Substitutions in a minibinder against a COQ10 START domain protein

Target, coenzyme Q-binding protein COQ10 START domain-containing protein: MDFPYSDKNSVDGIKQVIEYLSEGSRRLLVKLPTQVNPDILWSVLTDYDNLSRFIPNLTSSNLLWRRRNTVGIKQVGSQKMLGLKFSAQVKLEIIEYPDDGRLDFSMSSGDFRHFEGFWQIEQYSEITSLVYQLTVKGSIGMPIALIEQRLKNDISSNLRAIEKEAQRRSIN

Starting binder, 65 residues: QEQEDFFDGFSEAEQRRLIRWAIRQVKARRGESDDGEDTEEDLLAALPYLAAVYISLLFGDADVQ

Structure prediction before any mutation:
Amino acid sequence: MDFPYSDKNSVDGIKQVIEYLSEGSRRLLVKLPTQVNPDILWSVLTDYDNLSRFIPNLTSSNLLWRRRNTVGIKQVGSQKMLGLKFSAQVKLEIIEYPDDGRLDFSMSSGDFRHFEGFWQIEQYSEITSLVYQLTVKGSIGMPIALIEQRLKNDISSNLRAIEKEAQRRSIN
Amino acid sequence: QEQEDFFDGFSEAEQRRLIRWAIRQVKARRGESDDGEDTEEDLLAALPYLAAVYISLLFGDADVQ
Repeated sequence: MDFPYSDKNSVDGIKQVIEYLSEGSRRLLVKLPTQVNPDILWSVLTDYDNLSRFIPNLTSSNLLWRRRNTVGIKQVGSQKMLGLKFSAQVKLEIIEYPDDGRLDFSMSSGDFRHFEGFWQIEQYSEITSLVYQLTVKGSIGMPIALIEQRLKNDISSNLRAIEKEAQRRSIN
Repeated sequence: QEQEDFFDGFSEAEQRRLIRWAIRQVKARRGESDDGEDTEEDLLAALPYLAAVYISLLFGDADVQ
């Protein structure tokens, strides 16, 4: 990554912050101010069966179950490395707080020693912002320092993709 | 939309470091020591593991297969 950006924590209007927490934990925050109607943003963000139509690197995304304000989602993505193509399936549990424009997630199992975060639609001073925050501590030896800058950029691209889809739905 | 957006953008040395870390995780899950040579089976298991880690970091949870 070739910044620190001229605005310190900003790239093309997106605020991107990495905090270094105790014992090797990271907190990534990406914030995109937007003119899009927050209700439309929420409908796009929670359109779980259609996320792969506009989110980069997703092959599929499917709502598996819903139980009160909690949803289970299956997502499949593919990647290429060293000339090999590979894919993986993950299952996500998200807690929805529609009145607050908030989605919470945390690790229920897996290889992370700490994993939690949220999506948030903020409205402050008549400015709407889409926010993603992740707090993570990987297993021992996990090369988080190697990937954190590119991860921050891909998270930013995902926020842009969500905004672009919401803009598309706002026309008509 | 393929891996050139994330893993493909690392140098070959960096990609090999990520793969080696993932192989250690796969071996640990099977109860295997890290002292043996890495096999093709280890590599084939490690790649989906890395993909799952990436998806988890972008979307918030993992149940790695």

The site combines target strands (around Gln79, Met81 and Phe86), a helix (around Leu146, Arg150 and Asp154) and nearby loops. The binder meets it with two helices and their flanking loops. All structures and outcomes here are computed; none is measured. Substituted residues belong to the binder, and the residues they touch to the target.

1. What follows from asparagine in place of both Gln3, which grazes target Asn57 and Lys80, and Asp61, which rests on Ser106 and Met107? Prediction: The variant ranks higher and becomes the best design so far. Asn3 hydrogen-bonds to Pro56, Gln79 and Asp154; Asn61 bonds to the Ser106 backbone and reaches Phe115. Either loop may be better anchored, but their contributions cannot be separated.

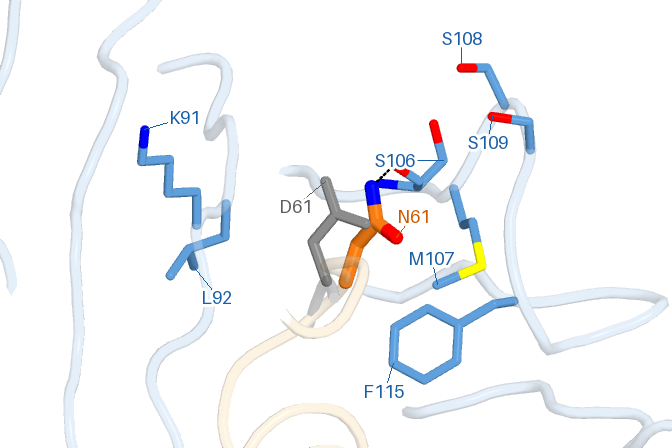
Asparagine (orange) in place of Asp61 (gray), with target residues including Ser106, Met107 and Phe115 in blue. Throughout, dashed lines are the polar contacts of just the one model drawn; the discussion ignores those that don't recur across predictions.

2. Asp63 brushes target residues including Lys91, while Val64 has no lasting partner. How do glutamate in place of Asp63 and methionine in place of Val64 fare? Prediction: They are neutral and are not kept. Glu63 pairs its backbone with Lys91 and Met64 meets Asp111, but contacts on this tail may count for little.

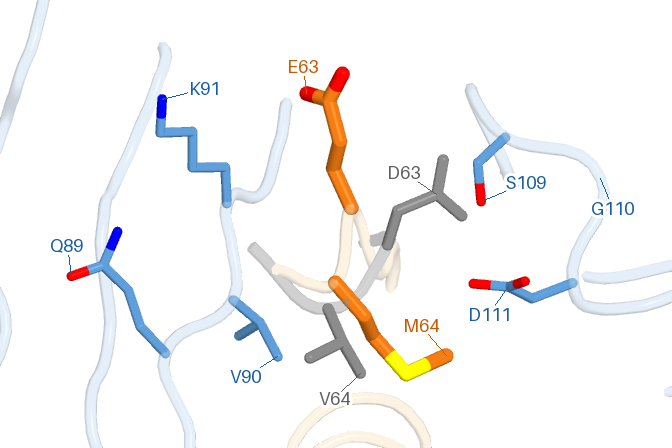
Glutamate in place of Asp63 and methionine in place of Val64, near target Lys91 and Asp111.

3. What about glutamate in place of Asp8, backbone-bonded to target Lys80, and asparagine in place of Leu44, which skims Leu84? Prediction: The rank holds, and neither is adopted. Glu8 touches Lys80 without the bond, and Asn44 has no steady partner, suggesting that both positions are peripheral.

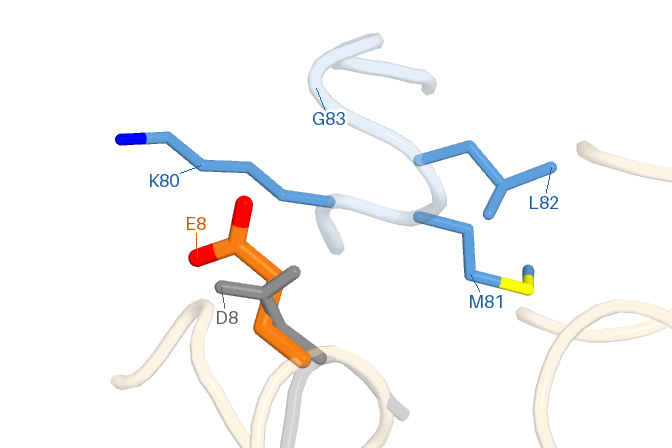
Glutamate in place of Asp8, beside target Lys80 through Gly83.

4. Phe10 lies against target Leu146, Ile147 and Arg150, and Trp21 against Gly141 through Pro143. What happens with tyrosine in place of Phe10 and isoleucine in place of Trp21? Prediction: The pair is strongly deleterious and is dropped. No reliable bound arrangement emerges. Losing tryptophan's broad ring or adding a hydroxyl beside nonpolar residues could be responsible.

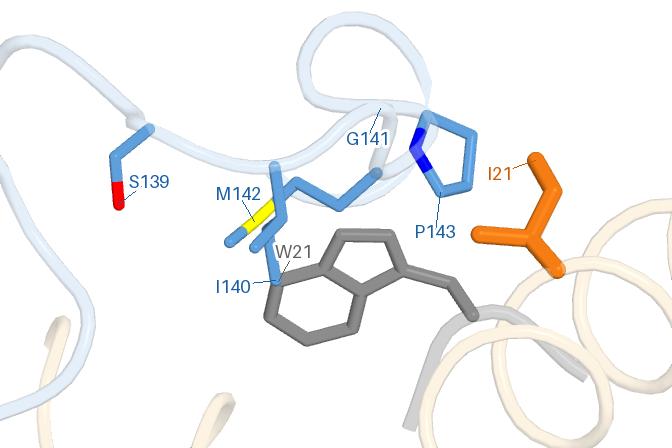
Isoleucine in place of Trp21, by target Gly141, Met142 and Pro143.

5. Gln1 lightly contacts target Pro56, as Arg17 does Pro143. What is the effect of phenylalanine in place of Gln1 and glutamine in place of Arg17? Prediction: Little changes, and the best design so far stands. Phe1 settles on Pro56, probably too near the chain's end to matter, while Gln17 stays marginal.

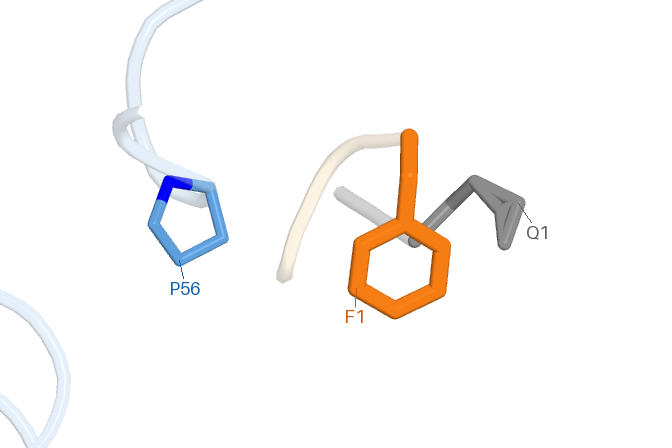
Phenylalanine in place of Gln1, with target Pro56.

6. Asn3 bonds to target Pro56, Gln79 and Asp154; Leu47 touches Met81, Leu84 and Phe86. How do histidine in place of Asn3 and phenylalanine in place of Leu47 compare? Prediction: The variant ranks level and is set aside. His3 rests on Pro56 and Asn57, and Phe47 on Leu82 and Phe86. Asn3's hydrogen bonds thus seem replaceable.

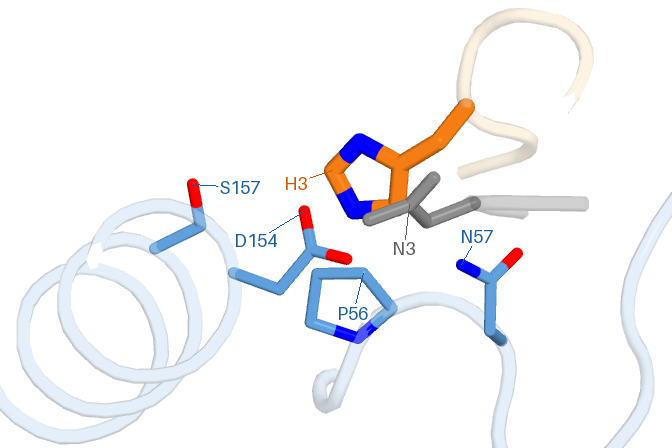
Histidine in place of Asn3, near target Pro56, Asn57 and Asp154.

7. What comes of lysine in place of Leu57, seated among target Phe112, Leu134 and Leu151, with isoleucine in place of the unengaged Val64? Prediction: The variant ranks far lower and is discarded. Lys57 forms a salt bridge with Asp154 but leaves Phe112 and Leu134. A charge in this oily pocket is the likely cost, although the substitution is not tested alone.

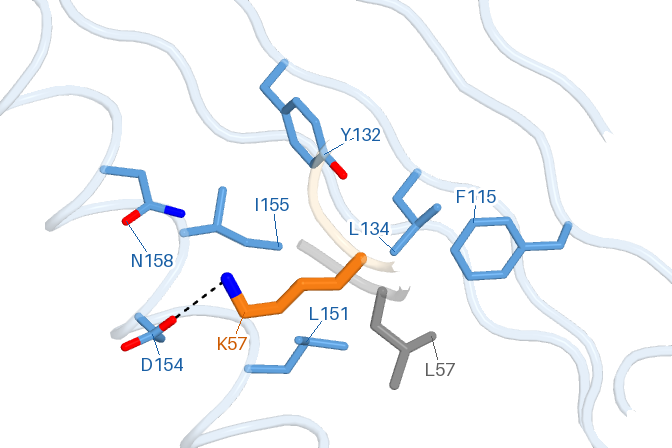
Lysine in place of Leu57, among target Leu134, Leu151 and Asp154.

8. Tyr54 hydrogen-bonds to target Asn57 and Asp154, and Leu58's neighbours include Leu151 and Ile155. What of threonine in place of Tyr54 and tryptophan in place of Leu58? Prediction: The pair is neutral and is not retained. The binder shifts: Thr54 bonds to Gln79, while Trp58 lies along the target helix and bonds to Asp154. One aromatic ring may compensate for the other.

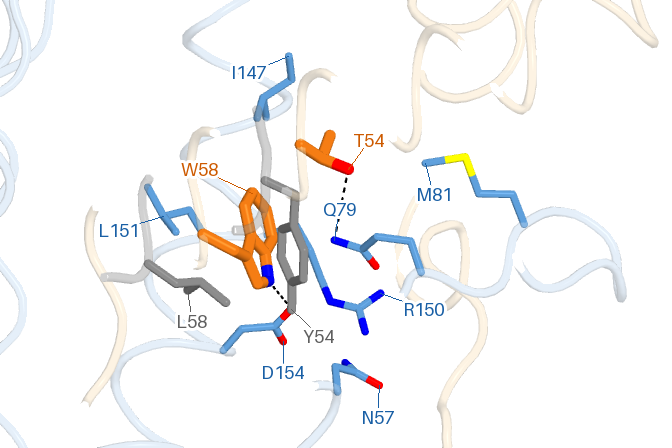
Tryptophan in place of Leu58 and threonine in place of Tyr54, with target Gln79, Arg150 and Asp154.

9. Glu4 pairs its backbone with target Lys80 and its charge with Lys85; Phe6 sits against Ile147, Arg150 and Leu151. What results from threonine in place of Glu4 and serine in place of Phe6? Prediction: They are expected to destabilize the complex and are dropped. Thr4 only grazes Lys80. Ser6 hydrogen-bonds to Gln79 and Arg150, which may not repay the lost nonpolar packing.

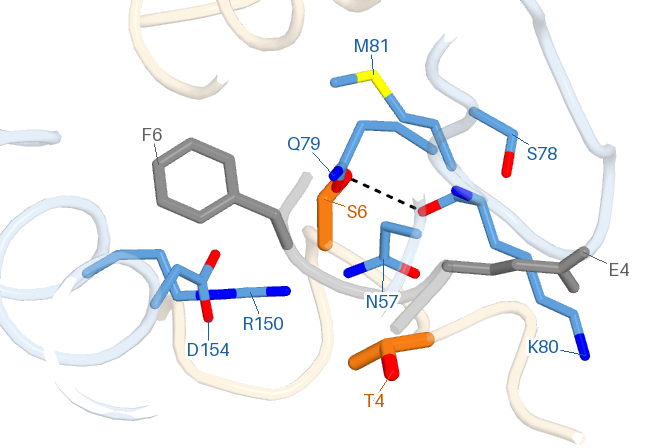
Serine in place of Phe6 and threonine in place of Glu4, near target Gln79, Lys80 and Arg150.

10. Leu18 contacts target Met81, Pro143 and Leu146, while Asp63 hovers near Gln89. Where does a variant with phenylalanine in place of Leu18 and serine in place of Asp63 rank? Prediction: It ranks alongside the best design so far, which stays. Phe18 meets Pro143 and Ile147, apparently an even hydrophobic trade, and Ser63 scarcely reaches Gln89.

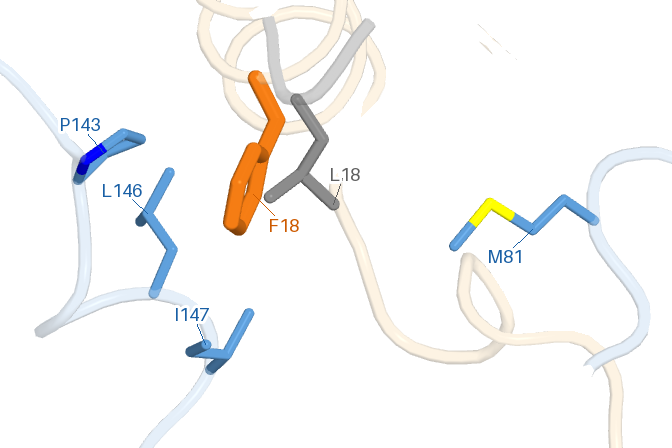
Phenylalanine in place of Leu18, among target Met81, Pro143, Leu146 and Ile147.

11. What does methionine do in place of both Glu2, loosely near target Pro56 and Thr59, and Val53, loosely near Phe112 and Met142? Prediction: The effect is neutral, so neither is kept. Met2 lies along Asn57 through Thr59, and Met53 against Met142. These added contacts do not explain the unchanged rank.

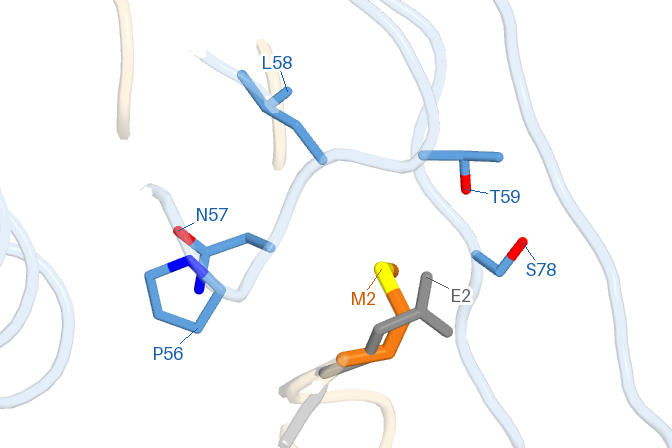
Methionine in place of Glu2, beside target Asn57, Leu58 and Thr59.

12. Phe7 touches target Gln79 and Met81; Phe59 touches target Ile55, Leu58, Gln75 and Asn158. How do glutamate in place of Phe7 and tyrosine in place of Phe59 fare? Prediction: The variant ranks far lower and is rejected. The binder cannot be placed with confidence. Both substitutions add polarity near nonpolar side chains, so either might be at fault.

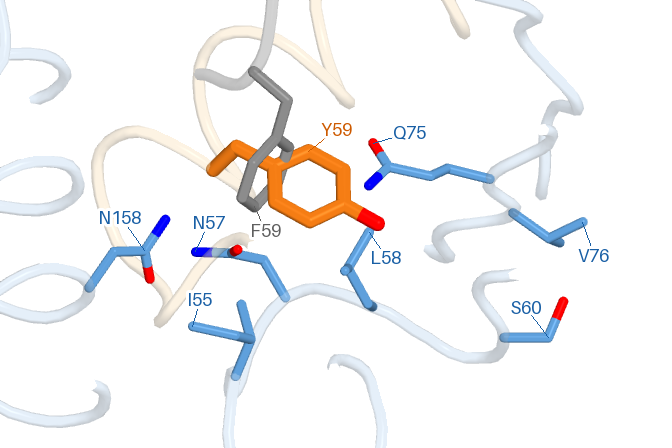
Tyrosine in place of Phe59, overlaid on the earlier design's pose near target Ile55, Leu58 and Gln75.

13. Phe6 leans on target Ile147, Arg150 and Leu151, and Phe7 on Gln79 and Met81. What follows from arginine in place of each? Prediction: The pair is expected to destabilize the complex severely and is discarded. Neither arginine keeps a steady contact. Lost aromatic packing, perhaps with repulsion from target Lys80 and Arg150, is a plausible cause.

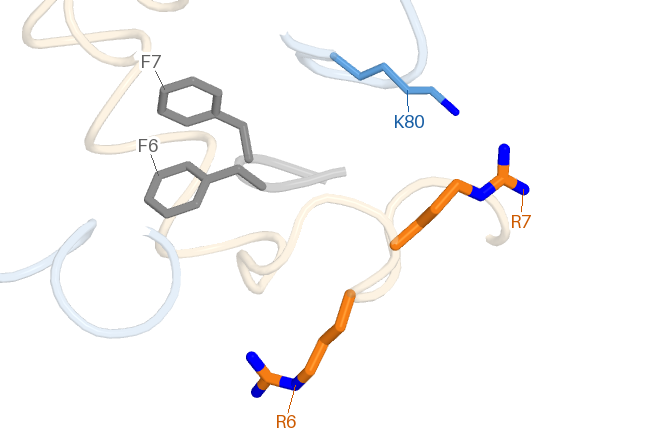
Arginine in place of Phe6 and Phe7, with target Lys80 and the old binder overlaid on the new pose.

14. What about phenylalanine in place of Leu18, on target Met81, Pro143 and Leu146, with isoleucine in place of Leu57, on Phe112, Leu134 and Leu151? Prediction: The combination is neutral and goes no further. Phe18 spreads over Met142, Pro143, Leu146 and Ile147; Ile57 meets Phe115, Met142 and Leu151. Staying hydrophobic probably preserves the fit.

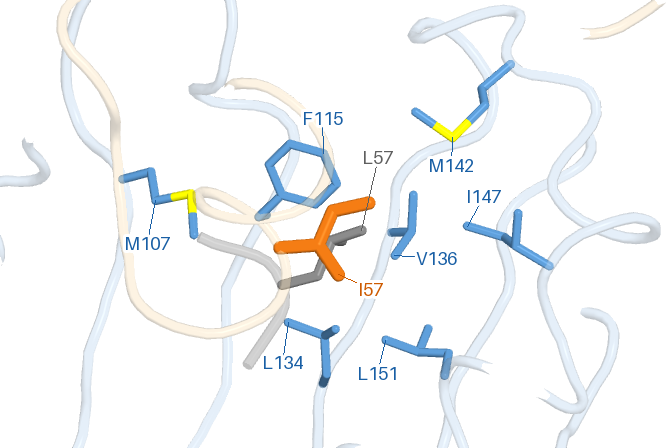
Isoleucine in place of Leu57, among target Phe115, Met142 and Leu151.

15. Glu4 engages target Ser78, Lys80 and Lys85, and Leu57 occupies the pocket by Leu134. How do valine in place of Glu4 and phenylalanine in place of Leu57 compare? Prediction: The rank is about the same, and the best design so far remains. Val4 keeps the backbone bond to Lys80. Phe57 extends to further pocket residues, including Val136 and Ile144, suggesting that nonpolar character matters more than size.

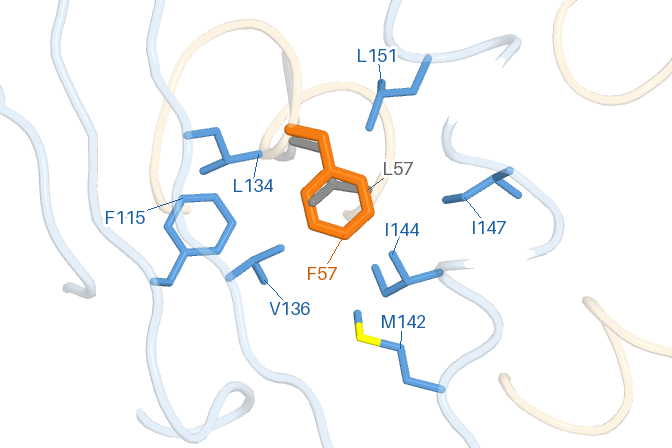
Phenylalanine in place of Leu57, among target Leu134, Val136, Ile144 and Leu151.

16. Phe10 covers target Leu146, Ile147 and Arg150; Val53 brushes Phe112 and Met142. What happens with histidine in place of Phe10 and alanine in place of Val53? Prediction: They are neutral and are not adopted. The binder repositions, with His10 bonding to the Leu146 backbone and Ala53 nestling against Phe112 and Met142. This tolerance at position 10 hints that losing Trp21 is the larger problem in variant 4.

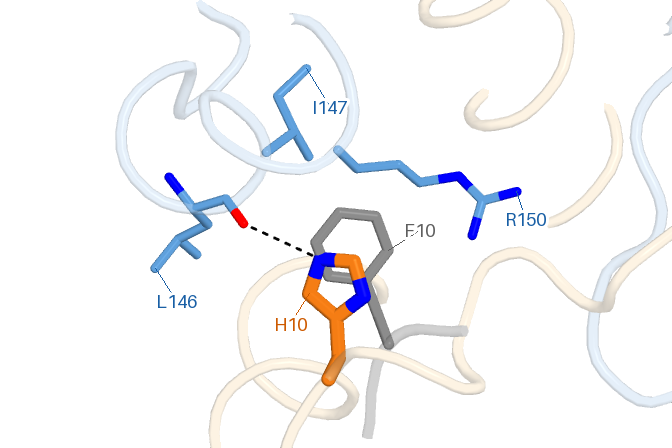
Histidine in place of Phe10, beside target Leu146, Ile147 and Arg150.

17. What is the effect of alanine in place of Pro48, which skims target Phe86 through Ala88, and isoleucine in place of Val64, which lacks a steady partner? Prediction: The pair is beneficial and is carried forward. Ala48 rests on Phe86, Ile64 just reaches Asp111, and the binder's first loop rearranges its contacts. Removing a proline may let the second helix sit better, though no variant isolates this.

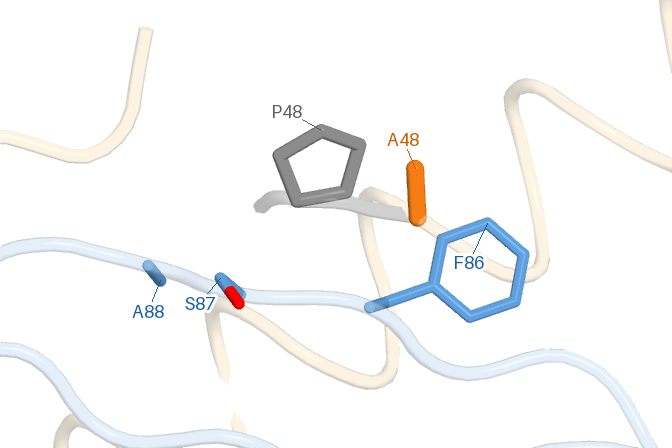
Alanine in place of Pro48, beside target Phe86, Ser87 and Ala88.

Variant 17 is the best overall, carrying Asn3, Ala48, Asn61 and Ile64. It ranks far higher than the start, and its interface is predicted with confidence.

Final binder: QENEDFFDGFSEAEQRRLIRWAIRQVKARRGESDDGEDTEEDLLAALAYLAAVYISLLFGNADIQ

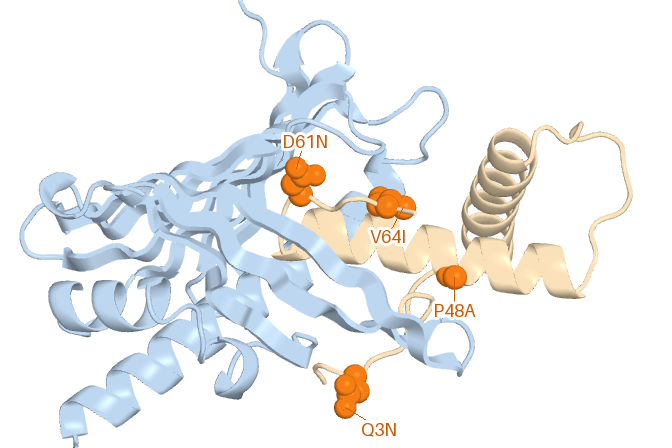
The final complex, with the target pale blue, the binder pale orange and side chains that differ from the start as orange spheres.

The predictions favor a largely hydrophobic interface. On the binder's second helix, position 57 suits leucine, isoleucine or phenylalanine, facing the pocket around target Leu151. Binder Ile55, Leu58 and Phe59 extend that surface, while Tyr54 hydrogen-bonds to target Asp154. Also favored are aromatic rings at binder positions 6 and 7, near target Met81, and probably tryptophan at 21, over target Met142 and Pro143. Alanine at 48 with isoleucine at 64, and asparagine at 3 and 61, are supported only as pairs.

The predictions argue against lysine at 57, charges at 6 and 7, and serine at 6, and counsel caution with tyrosine at 10 or 59, although each comes with a second substitution. Extra contacts at the chain ends, or more bulk at positions already hydrophobic, generally bring no predicted gain.